# Redesigning a minibinder against a RelE/ParE toxin

The target was a bacterial type II toxin-antitoxin system toxin of the RelE/ParE family.

Target sequence: MSLRLRITRRAAAQIETAAAWWMQHRPLAPHAFTDDLEAAFDLLLRQPGAGTPIANVPLVGVRRLNLGRIRYYLYYRAQQKELVVLALWHTSRRGLPPL

Starting binder: MEELIKELLAEQKEKLRRAKAVLEAAMEAAEAAGKTAENSDKLQKPFMTWLYEREDVYIIKFMLEEERKRRAASGESQ

Structure prediction before any mutation:
Amino acid sequence: MSLRLRITRRAAAQIETAAAWWMQHRPLAPHAFTDDLEAAFDLLLRQPGAGTPIANVPLVGVRRLNLGRIRYYLYYRAQQKELVVLALWHTSRRGLPPL
Amino acid sequence: MEELIKELLAEQKEKLRRAKAVLEAAMEAAEAAGKTAENSDKLQKPFMTWLYEREDVYIIKFMLEEERKRRAASGESQ
Repeated sequence: MSLRLRITRRAAAQIETAAAWWMQHRPLAPHAFTDDLEAAFDLLLRQPGAGTPIANVPLVGVRRLNLGRIRYYLYYRAQQKELVVLALWHTSRRGLPPL
Repeated sequence: MEELIKELLAEQKEKLRRAKAVLEAAMEAAEAAGKTAENSDKLQKPFMTWLYEREDVYIIKFMLEEERKRRAASGESQ
């Protein structure tokens, strides 16, 4: 029916770090990070093709979604009825996250 | 006021602890199911709950810091 969400432990750690940074540095918008992340999960579970394909990585089918308001890329792949969240990476960082 | 905020913080930290335990159990179940985790949709809710409970801990810590500043500025002790 629909894709099921899976989050790797690496991605979960990156999300935890980003969430903590957000609360320390953006306390006047305390829910923006988590709200935008939740909306991204909801979108990708319905529309896994919304992100941009990523080339030159060992995994096939990797895409990223630009979470512009909070300034993160969400890296993921959809396969076999799963949406696998692979990384969360600040848009200002050079290169690709470990995937 | 400070004492009340400290009580709220302790209660919220316990909520966070429980949310983290639920999330860890869900992640273990998803890993045990392997590459074809049939019930992996159970991960989204505990993951998002855990993040929101963390945010509330930070908000209450901010409230406590502001109350301490207010008391220092007003000359209150305790």

All structures and binding outcomes here were predicted by computation, and none was measured.

## 1. Lys42Pro, Leu43Ser, Glu55Thr

In the binder's loop, Lys42 had no steady partner and Leu43 lay against target Arg6 and Ile7. Glu55, on the binder's second helix, touched target Met23 and hydrogen-bonded to His31 and Thr34.

The replacements were a predicted gain for binding, and this mutant became the baseline. Thr55 kept only target Met23, Ser43 grazed target Leu5, and binder Gln44 and Met48 picked up target Phe41 and Leu37. Proline may have helped by stiffening the loop.

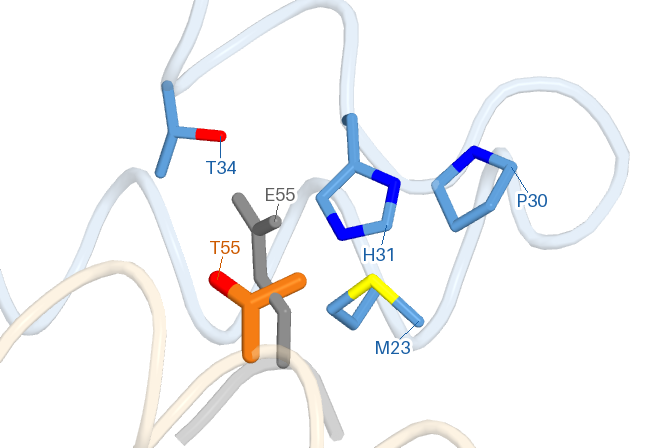
Glu55Thr, with the old side chain gray, the new one orange, and target Met23, Pro30, His31 and Thr34 blue. Throughout, dashed lines are the polar contacts of just the one model drawn; only those that persist from model to model count as bonds in the text.

## 2. Thr36Glu, Phe47Leu, Met48Leu, Ile59Gly

Phe47 had covered target Ile7, Ala12 and Ile15, Met48 had met target Leu37, Glu38 and Phe41, and Ile59 had touched target Pro30 and His31. Thr36 had no lasting contact.

Predicted affinity declined sharply, and no reliable binding arrangement emerged. Trimming several hydrophobic side chains probably undermined the core of the interface.

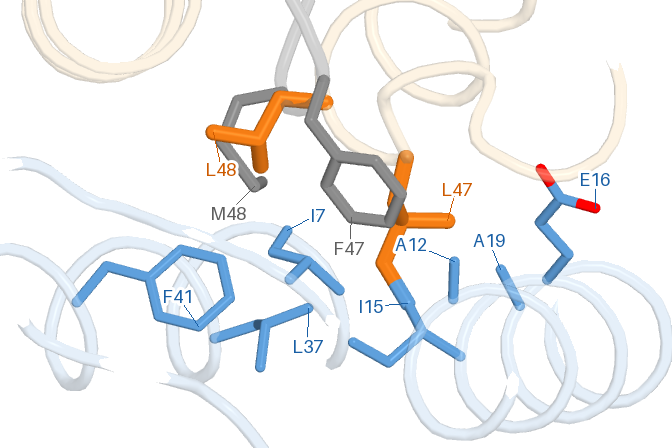
Phe47Leu and Met48Leu near target Ile7, Ile15, Leu37 and Phe41.

## 3. Ala37Leu, Glu38Asn, Asp41Phe, Leu51Val

Binder Ala37 and Glu38 had no steady partners, Asp41 brushed target Arg6, and Leu51 sat against target Ile15, Ala19 and Thr34.

Following these replacements, the binder was expected to bind far less tightly. Phe41 made a backbone hydrogen bond with target Ile7, but Val51 reached only target Thr34. Valine's shorter reach may have outweighed the new loop contacts.

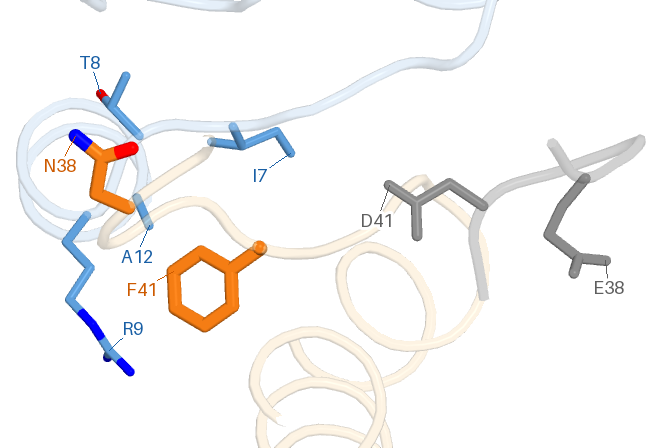
Asp41Phe and Glu38Asn near target Ile7 and Arg9, with the old binder laid onto the new pose.

## 4. Asn39Phe, Trp50Lys, Leu51Tyr, Arg54Lys

Trp50 had leaned on target Glu16, with which Arg54 formed a salt bridge. Leu51 adjoined target Ile15, while Asn39 had no regular contact.

With these changes, predicted binding was much poorer, and the binder could not be placed with confidence. Tyrosine may have been too bulky for the leucine's site, though there were no dependable contacts to check.

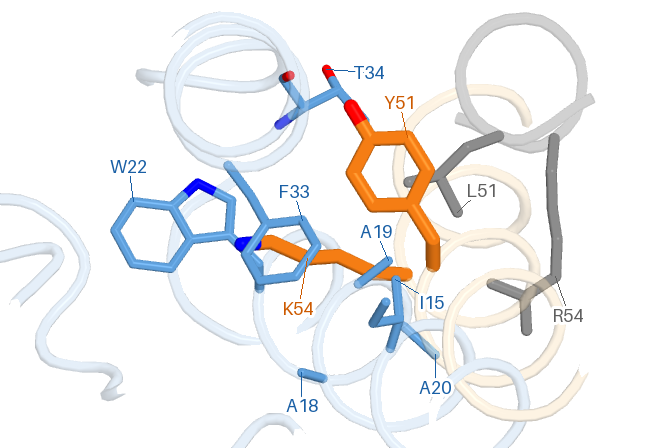
Leu51Tyr and Arg54Lys, laid onto the baseline's pose, near target Ile15, Ala19 and Thr34.

## 5. Glu38Asp, Asp41Trp, Leu51His

Binder Glu38 and Asp41 had little contact with the target, whereas Leu51 occupied the patch around target Ile15.

Judged against the baseline, the modelled hold was looser. Asp38 formed a salt bridge with target Arg6, Trp41 bonded to target Ile7 through the backbone, and His51 touched target Ile15 and Glu16. A polar ring plausibly suited this patch less than leucine did.

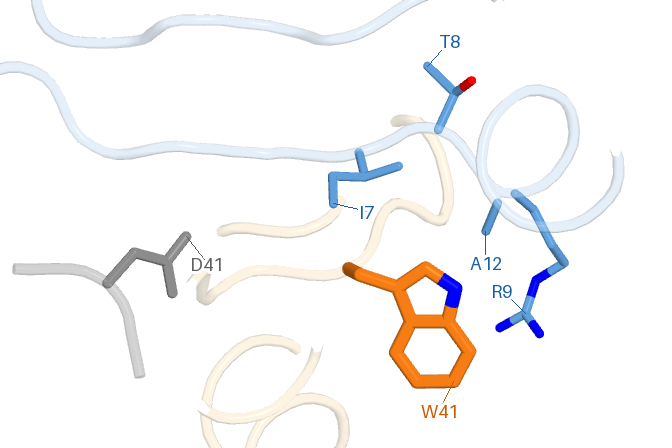
Asp41Trp near target Ile7 and Arg9, with the old binder superposed on the new pose.

## 6. Gly34Lys, Glu38Gln, Leu51Val

Of these binder residues, only Leu51 had steadily engaged the target, at Ile15, Ala19 and Thr34.

The set was a large predicted loss for binding and gave no trustworthy pose. Suspicion fell on Leu51Val again, although losing the glycine at the end of the first helix could also have hurt.

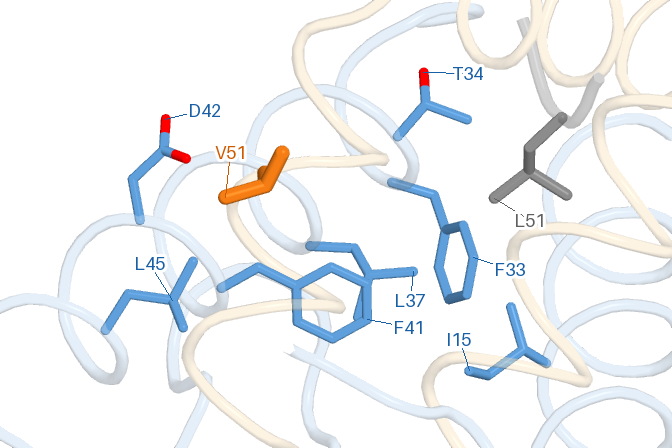
Leu51Val, placed on the baseline's pose, with target Ile15, Thr34 and Leu37.

## 7. Ala26Gly, Asp41Gln, Thr55Asp, Ile59Thr

Thr55 had rested on target Met23, and Ile59 on target Pro30 and His31. Asp41 skimmed target Arg6, and Ala26 had no steady partner.

Computed affinity fell steeply. The binder shifted, with Gln41 meeting target Arg6 and Thr8 while Asp55 and Thr59 made only glancing contacts. The more polar side chains probably gripped the surface around target Met23 and Pro30 poorly.

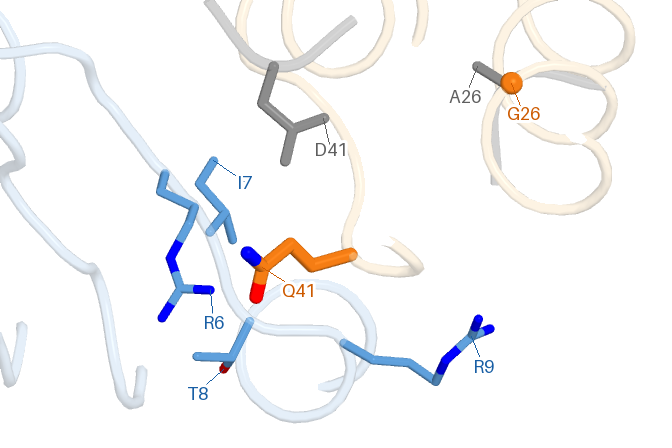
Asp41Gln and Ala26Gly with target Arg6 and Thr8, the old binder overlaid on the new pose.

## 8. Asn39Ser, Asp41Tyr, Trp50Tyr

Asn39 had no persistent contact, Asp41 just reached target Arg6, and Trp50 lay against target Glu16.

After these replacements, the binder was predicted to bind more tightly, and it became the baseline. Ser39 and Tyr41 made backbone hydrogen bonds with target Arg9 and Ile7, and Tyr50 hydrogen-bonded to target Glu16. A better-seated loop and the new hydroxyl at binder position 50 may both have contributed.

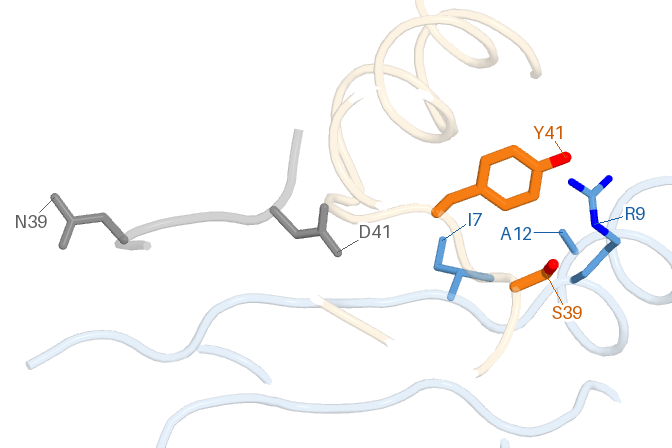
Asp41Tyr and Asn39Ser near target Ile7, Arg9 and Ala12, with the old binder laid onto the new pose.

## 9. Glu24Asp, Tyr41Phe, Tyr52Phe

Glu24 had grazed target Arg9, Tyr41 had engaged target Ile7 and Ala12, and Tyr52 had hydrogen-bonded to target Thr34, Asp35 and Glu38.

With these replacements, binding was expected to be poorer. Binder Phe41 preserved its predecessor's contacts, but Phe52 lost the hydrogen bonds, making that missing hydroxyl a likely cause.

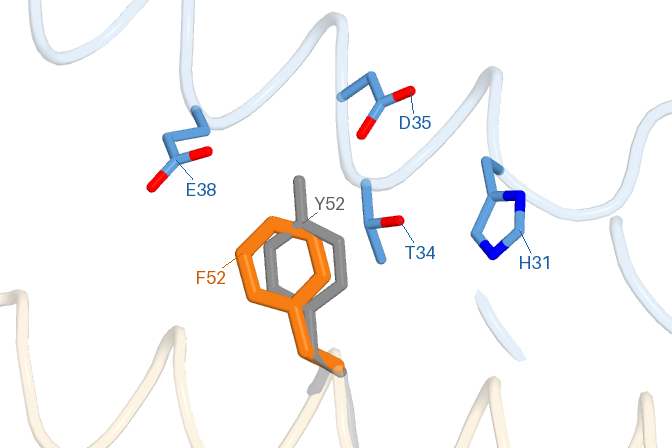
Tyr52Phe beside target His31, Thr34, Asp35 and Glu38.

## 10. Tyr50Phe, Asp56Leu, Ile59Leu

Tyr50 and Asp56 had hydrogen-bonded to target Glu16 and His31, respectively, while Ile59 touched target Pro30 and His31.

Compared with the baseline, the predicted hold was far looser. Neither Phe50 nor Leu56 kept its bond, the pose moved, and the loop slid toward target Arg4 and Leu5. Those polar contacts may have helped keep the binder aligned.

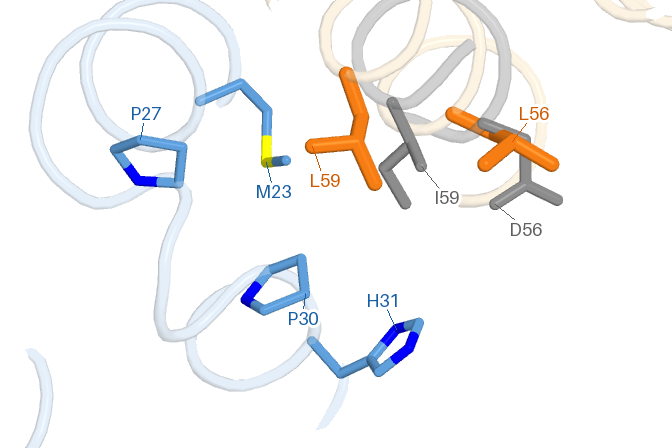
Ile59Leu and Asp56Leu near target Met23, Pro30 and His31.

## 11. Met27Ser, Gln44Tyr, Thr55Glu

Met27 had contacted target Arg9, Gln44 had met target Leu5 and Phe41, and Thr55 had touched target Met23.

The combination was roughly binding-neutral in the prediction and was not kept. Tyr44 added target Leu45 and a hydrogen bond to Asp42, and Glu55 bonded to target His31 and Thr34. Losses elsewhere, including Ser43's backbone bond with target Leu5, may have cancelled these gains.

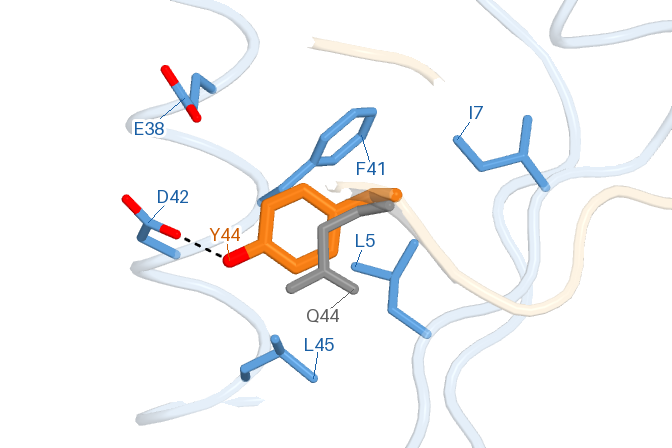
Gln44Tyr among target Leu5, Phe41, Asp42 and Leu45.

## 12. Ser39His, Tyr52Lys, Tyr58Met

Ser39 had bonded to the backbone of target Arg9, and Tyr52 to target Thr34, Asp35 and Glu38. Tyr58 covered target Ala20 and Met23.

Predicted affinity held about steady, and the baseline stayed. Met58 covered the same residues, while Lys52 formed a salt bridge with target Glu38. Charge pairing apparently could stand in for tyrosine's hydrogen bonds at this acidic spot.

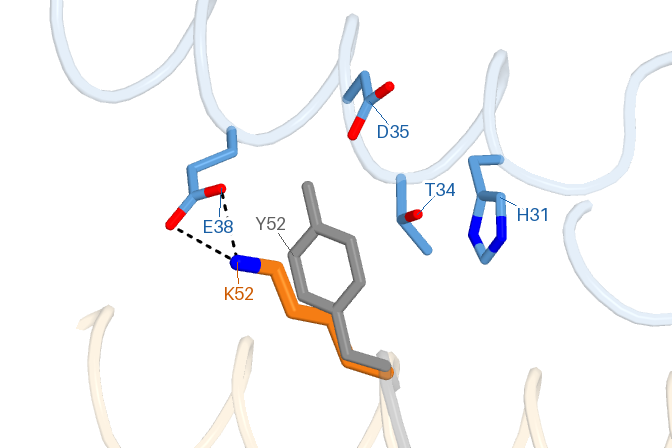
Tyr52Lys beside target Thr34, Asp35 and Glu38.

## 13. Ser40Tyr, Gln44Ile, Tyr52His

Ser40 had hydrogen-bonded to target Arg6, Gln44 had adjoined target Leu5 and Phe41, and Tyr52 had bonded around target Asp35 and Glu38.

Following these changes, the binder was predicted to bind much less tightly. Tyr40 and Ile44 both touched target Ile7, His52 kept only target Glu38, and Ser43 lost its backbone bond with target Leu5. A bulky Tyr40 may have unseated the loop.

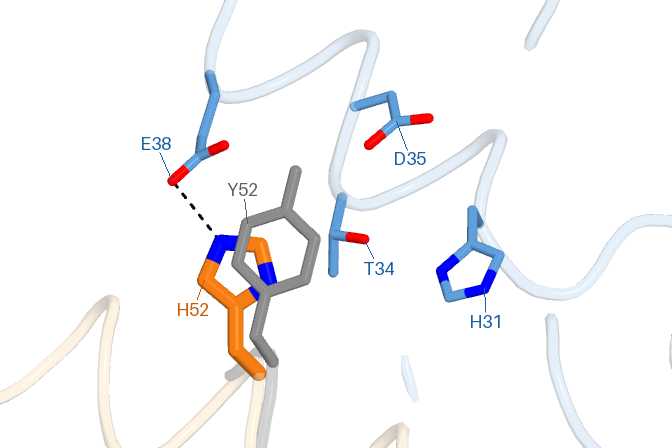
Tyr52His with target His31, Thr34, Asp35 and Glu38.

## 14. Gln44Val, Leu51Thr, Arg54Lys

Gln44 had lain against target Leu5 and Phe41, and Leu51 against target Ile15. Arg54 held target Glu16 through packing, a hydrogen bond and a salt bridge.

Binding was expected to be poorer with these replacements. Val44 gained a backbone bond with target Leu5, but Thr51 made only faint contact and Lys54 retained just the salt bridge. Thinner packing along the helix was a plausible cause.

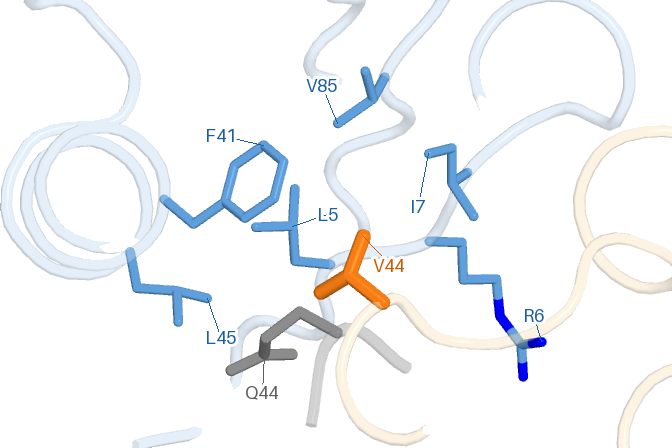
Gln44Val near target Leu5, Arg6 and Phe41.

## 15. Met27Phe, Pro42Gly, Gln44Val

Met27 had touched target Arg9, Pro42 had brushed target Leu5 and Arg6, and Gln44 had met target Leu5 and Phe41.

Against the baseline, the computed hold was looser. Phe27 and Val44 kept those partners, yet the loop lost hydrogen bonds to target Arg6, Ile7 and Arg9. Glycine may have left it too flexible.

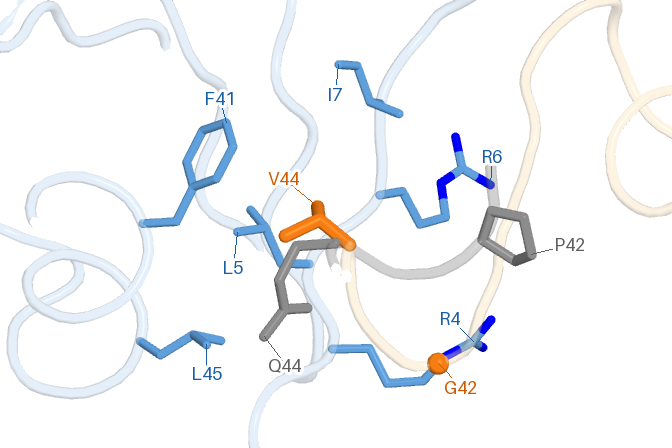
Gln44Val and Pro42Gly near target Arg4, Leu5 and Phe41.

## 16. Arg54Met, Thr55Arg, Val57Leu, Phe62Tyr

Arg54 had paired with target Glu16, Thr55 had touched target Met23, and Phe62 had skimmed target Pro27. Val57 had no steady partner.

These replacements were a predicted gain for binding and entered the baseline. Met54 spread across target Glu16, Ala19, Ala20 and Met23, Arg55 reached target Pro30 and hydrogen-bonded to His31, and Tyr62 settled on target Pro27. Broader packing probably helped, while binder Lys20 took over the salt bridge.

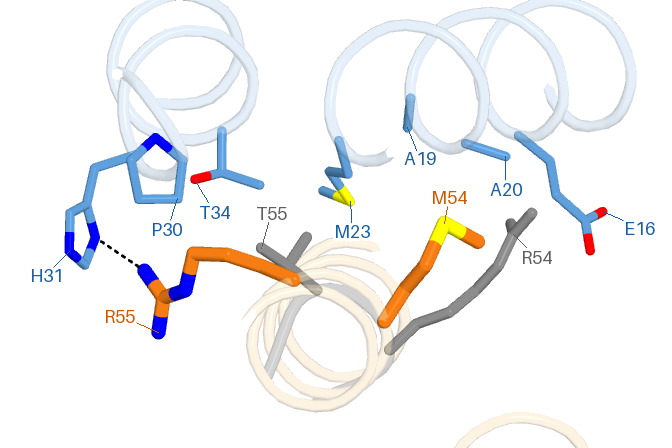
Arg54Met and Thr55Arg with target Glu16, Ala19, Met23 and His31.

## 17. Ser39Phe, Tyr50Ile, Tyr52Phe, Arg55Trp

Tyr50, Tyr52 and Arg55 had hydrogen-bonded to target Glu16, Glu38 and His31, respectively. Ser39 lightly touched target Glu82.

Modelled affinity declined greatly. All those bonds vanished, as did Ser43's bonds to the target backbone. The greasier side chains seemingly could not make up for the lost polar contacts.

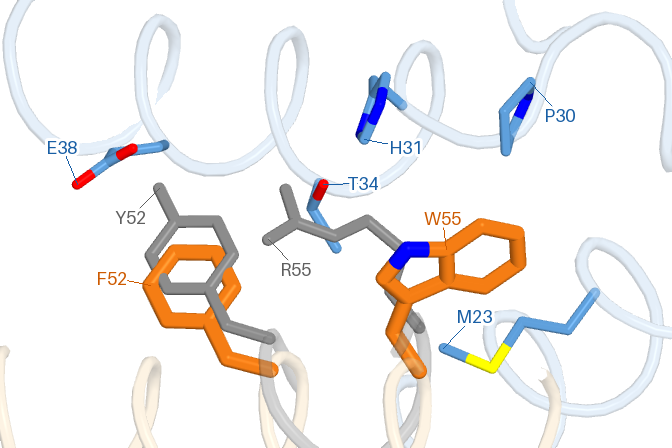
Arg55Trp and Tyr52Phe near target Met23, His31 and Glu38.

## 18. Ser40Ala, Pro42Lys, Ser43Leu, Arg55His

Ser40 had bonded to target Glu82, Ser43 to the backbone of target Leu5 and Ile7, and Arg55 to target His31. Pro42 rested on target Arg4.

After these replacements, the binder was expected to bind far less tightly. His55 preserved the packing, but none of those hydrogen bonds survived. Restoring the original Lys42 and Leu43 may have cost the loop both its shape and its anchor.

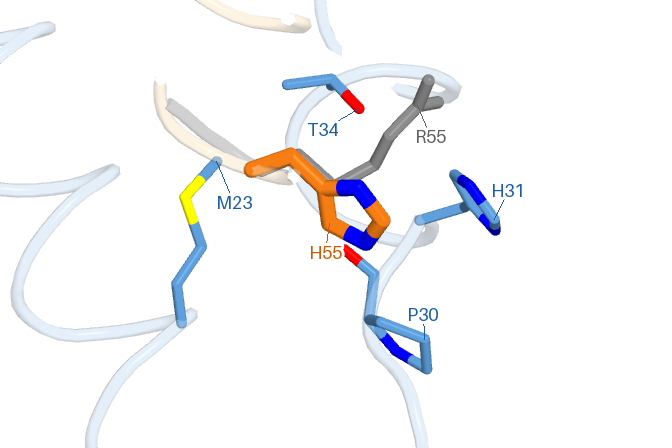
Arg55His beside target Met23, Pro30 and His31.

## 19. Glu31Gln, Tyr50Asp, Ile59Gln

Glu31 had formed a salt bridge with target Arg9, Tyr50 had bonded to target Glu16, and Ile59 had touched target Pro30.

With these changes, predicted binding was much poorer. Gln59 kept its contact, but Gln31 and Asp50 disengaged, and binder Lys20 and Glu24 lost their salt bridges. Target Glu16 probably repelled the aspartate, and neutral Gln31 offered target Arg9 no countercharge.

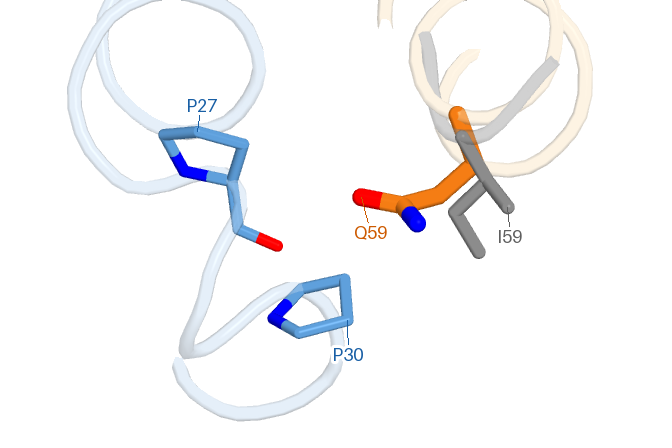
Ile59Gln near target Pro27 and Pro30.

## What this target wants from a binder

The best design was mutant 16, which also carried forward mutants 1 and 8, with Arg55 superseding Thr55. It was predicted to bind far better than the start, through a confidently modelled interface.

Final binder: MEELIKELLAEQKEKLRRAKAVLEAAMEAAEAAGKTAESSYPSQKPFMTYLYEMRDLYIIKYMLEEERKRRAASGESQ

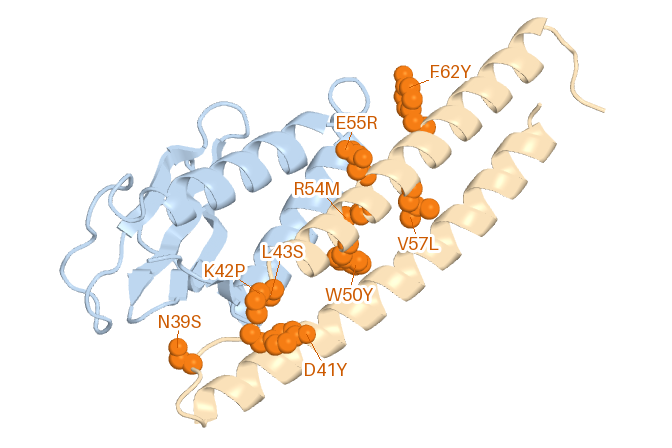
The final complex, with the target pale blue, the binder pale orange, and side chains that differ from the start as orange spheres.

Replacements always came in groups, so preferences at single positions are inferences. The predictions favored a hydrophobic core on the binder's second helix: Phe47 against target Ile7, Ala12 and Ile15, Met48 against target Phe41, Met54 and Tyr58 around target Ala20 and Met23, and Ile59 on target Pro30. Binder Leu51 had no steady contact in the final model, but every mutant replacing it fared worse.

Around that core, they favored matched polar groups: Tyr50 for target Glu16, tyrosine or lysine at position 52 for target Glu38, and a long hydrogen-bonding residue such as Arg55 for target His31. On the first helix, acidic Glu24 and Glu31 suited target Arg9, and Lys20 suited target Glu16. In the loop, they favored rigid Pro42 with small, polar Ser40 and Ser43, the latter bonding to the target's strand.

They disfavored mutants that shrank the core side chains, stripped the hydroxyl from binder Tyr50 or Tyr52, put aspartate at position 50 or 55, or gave the loop a glycine at 42 or a bulky residue at 40.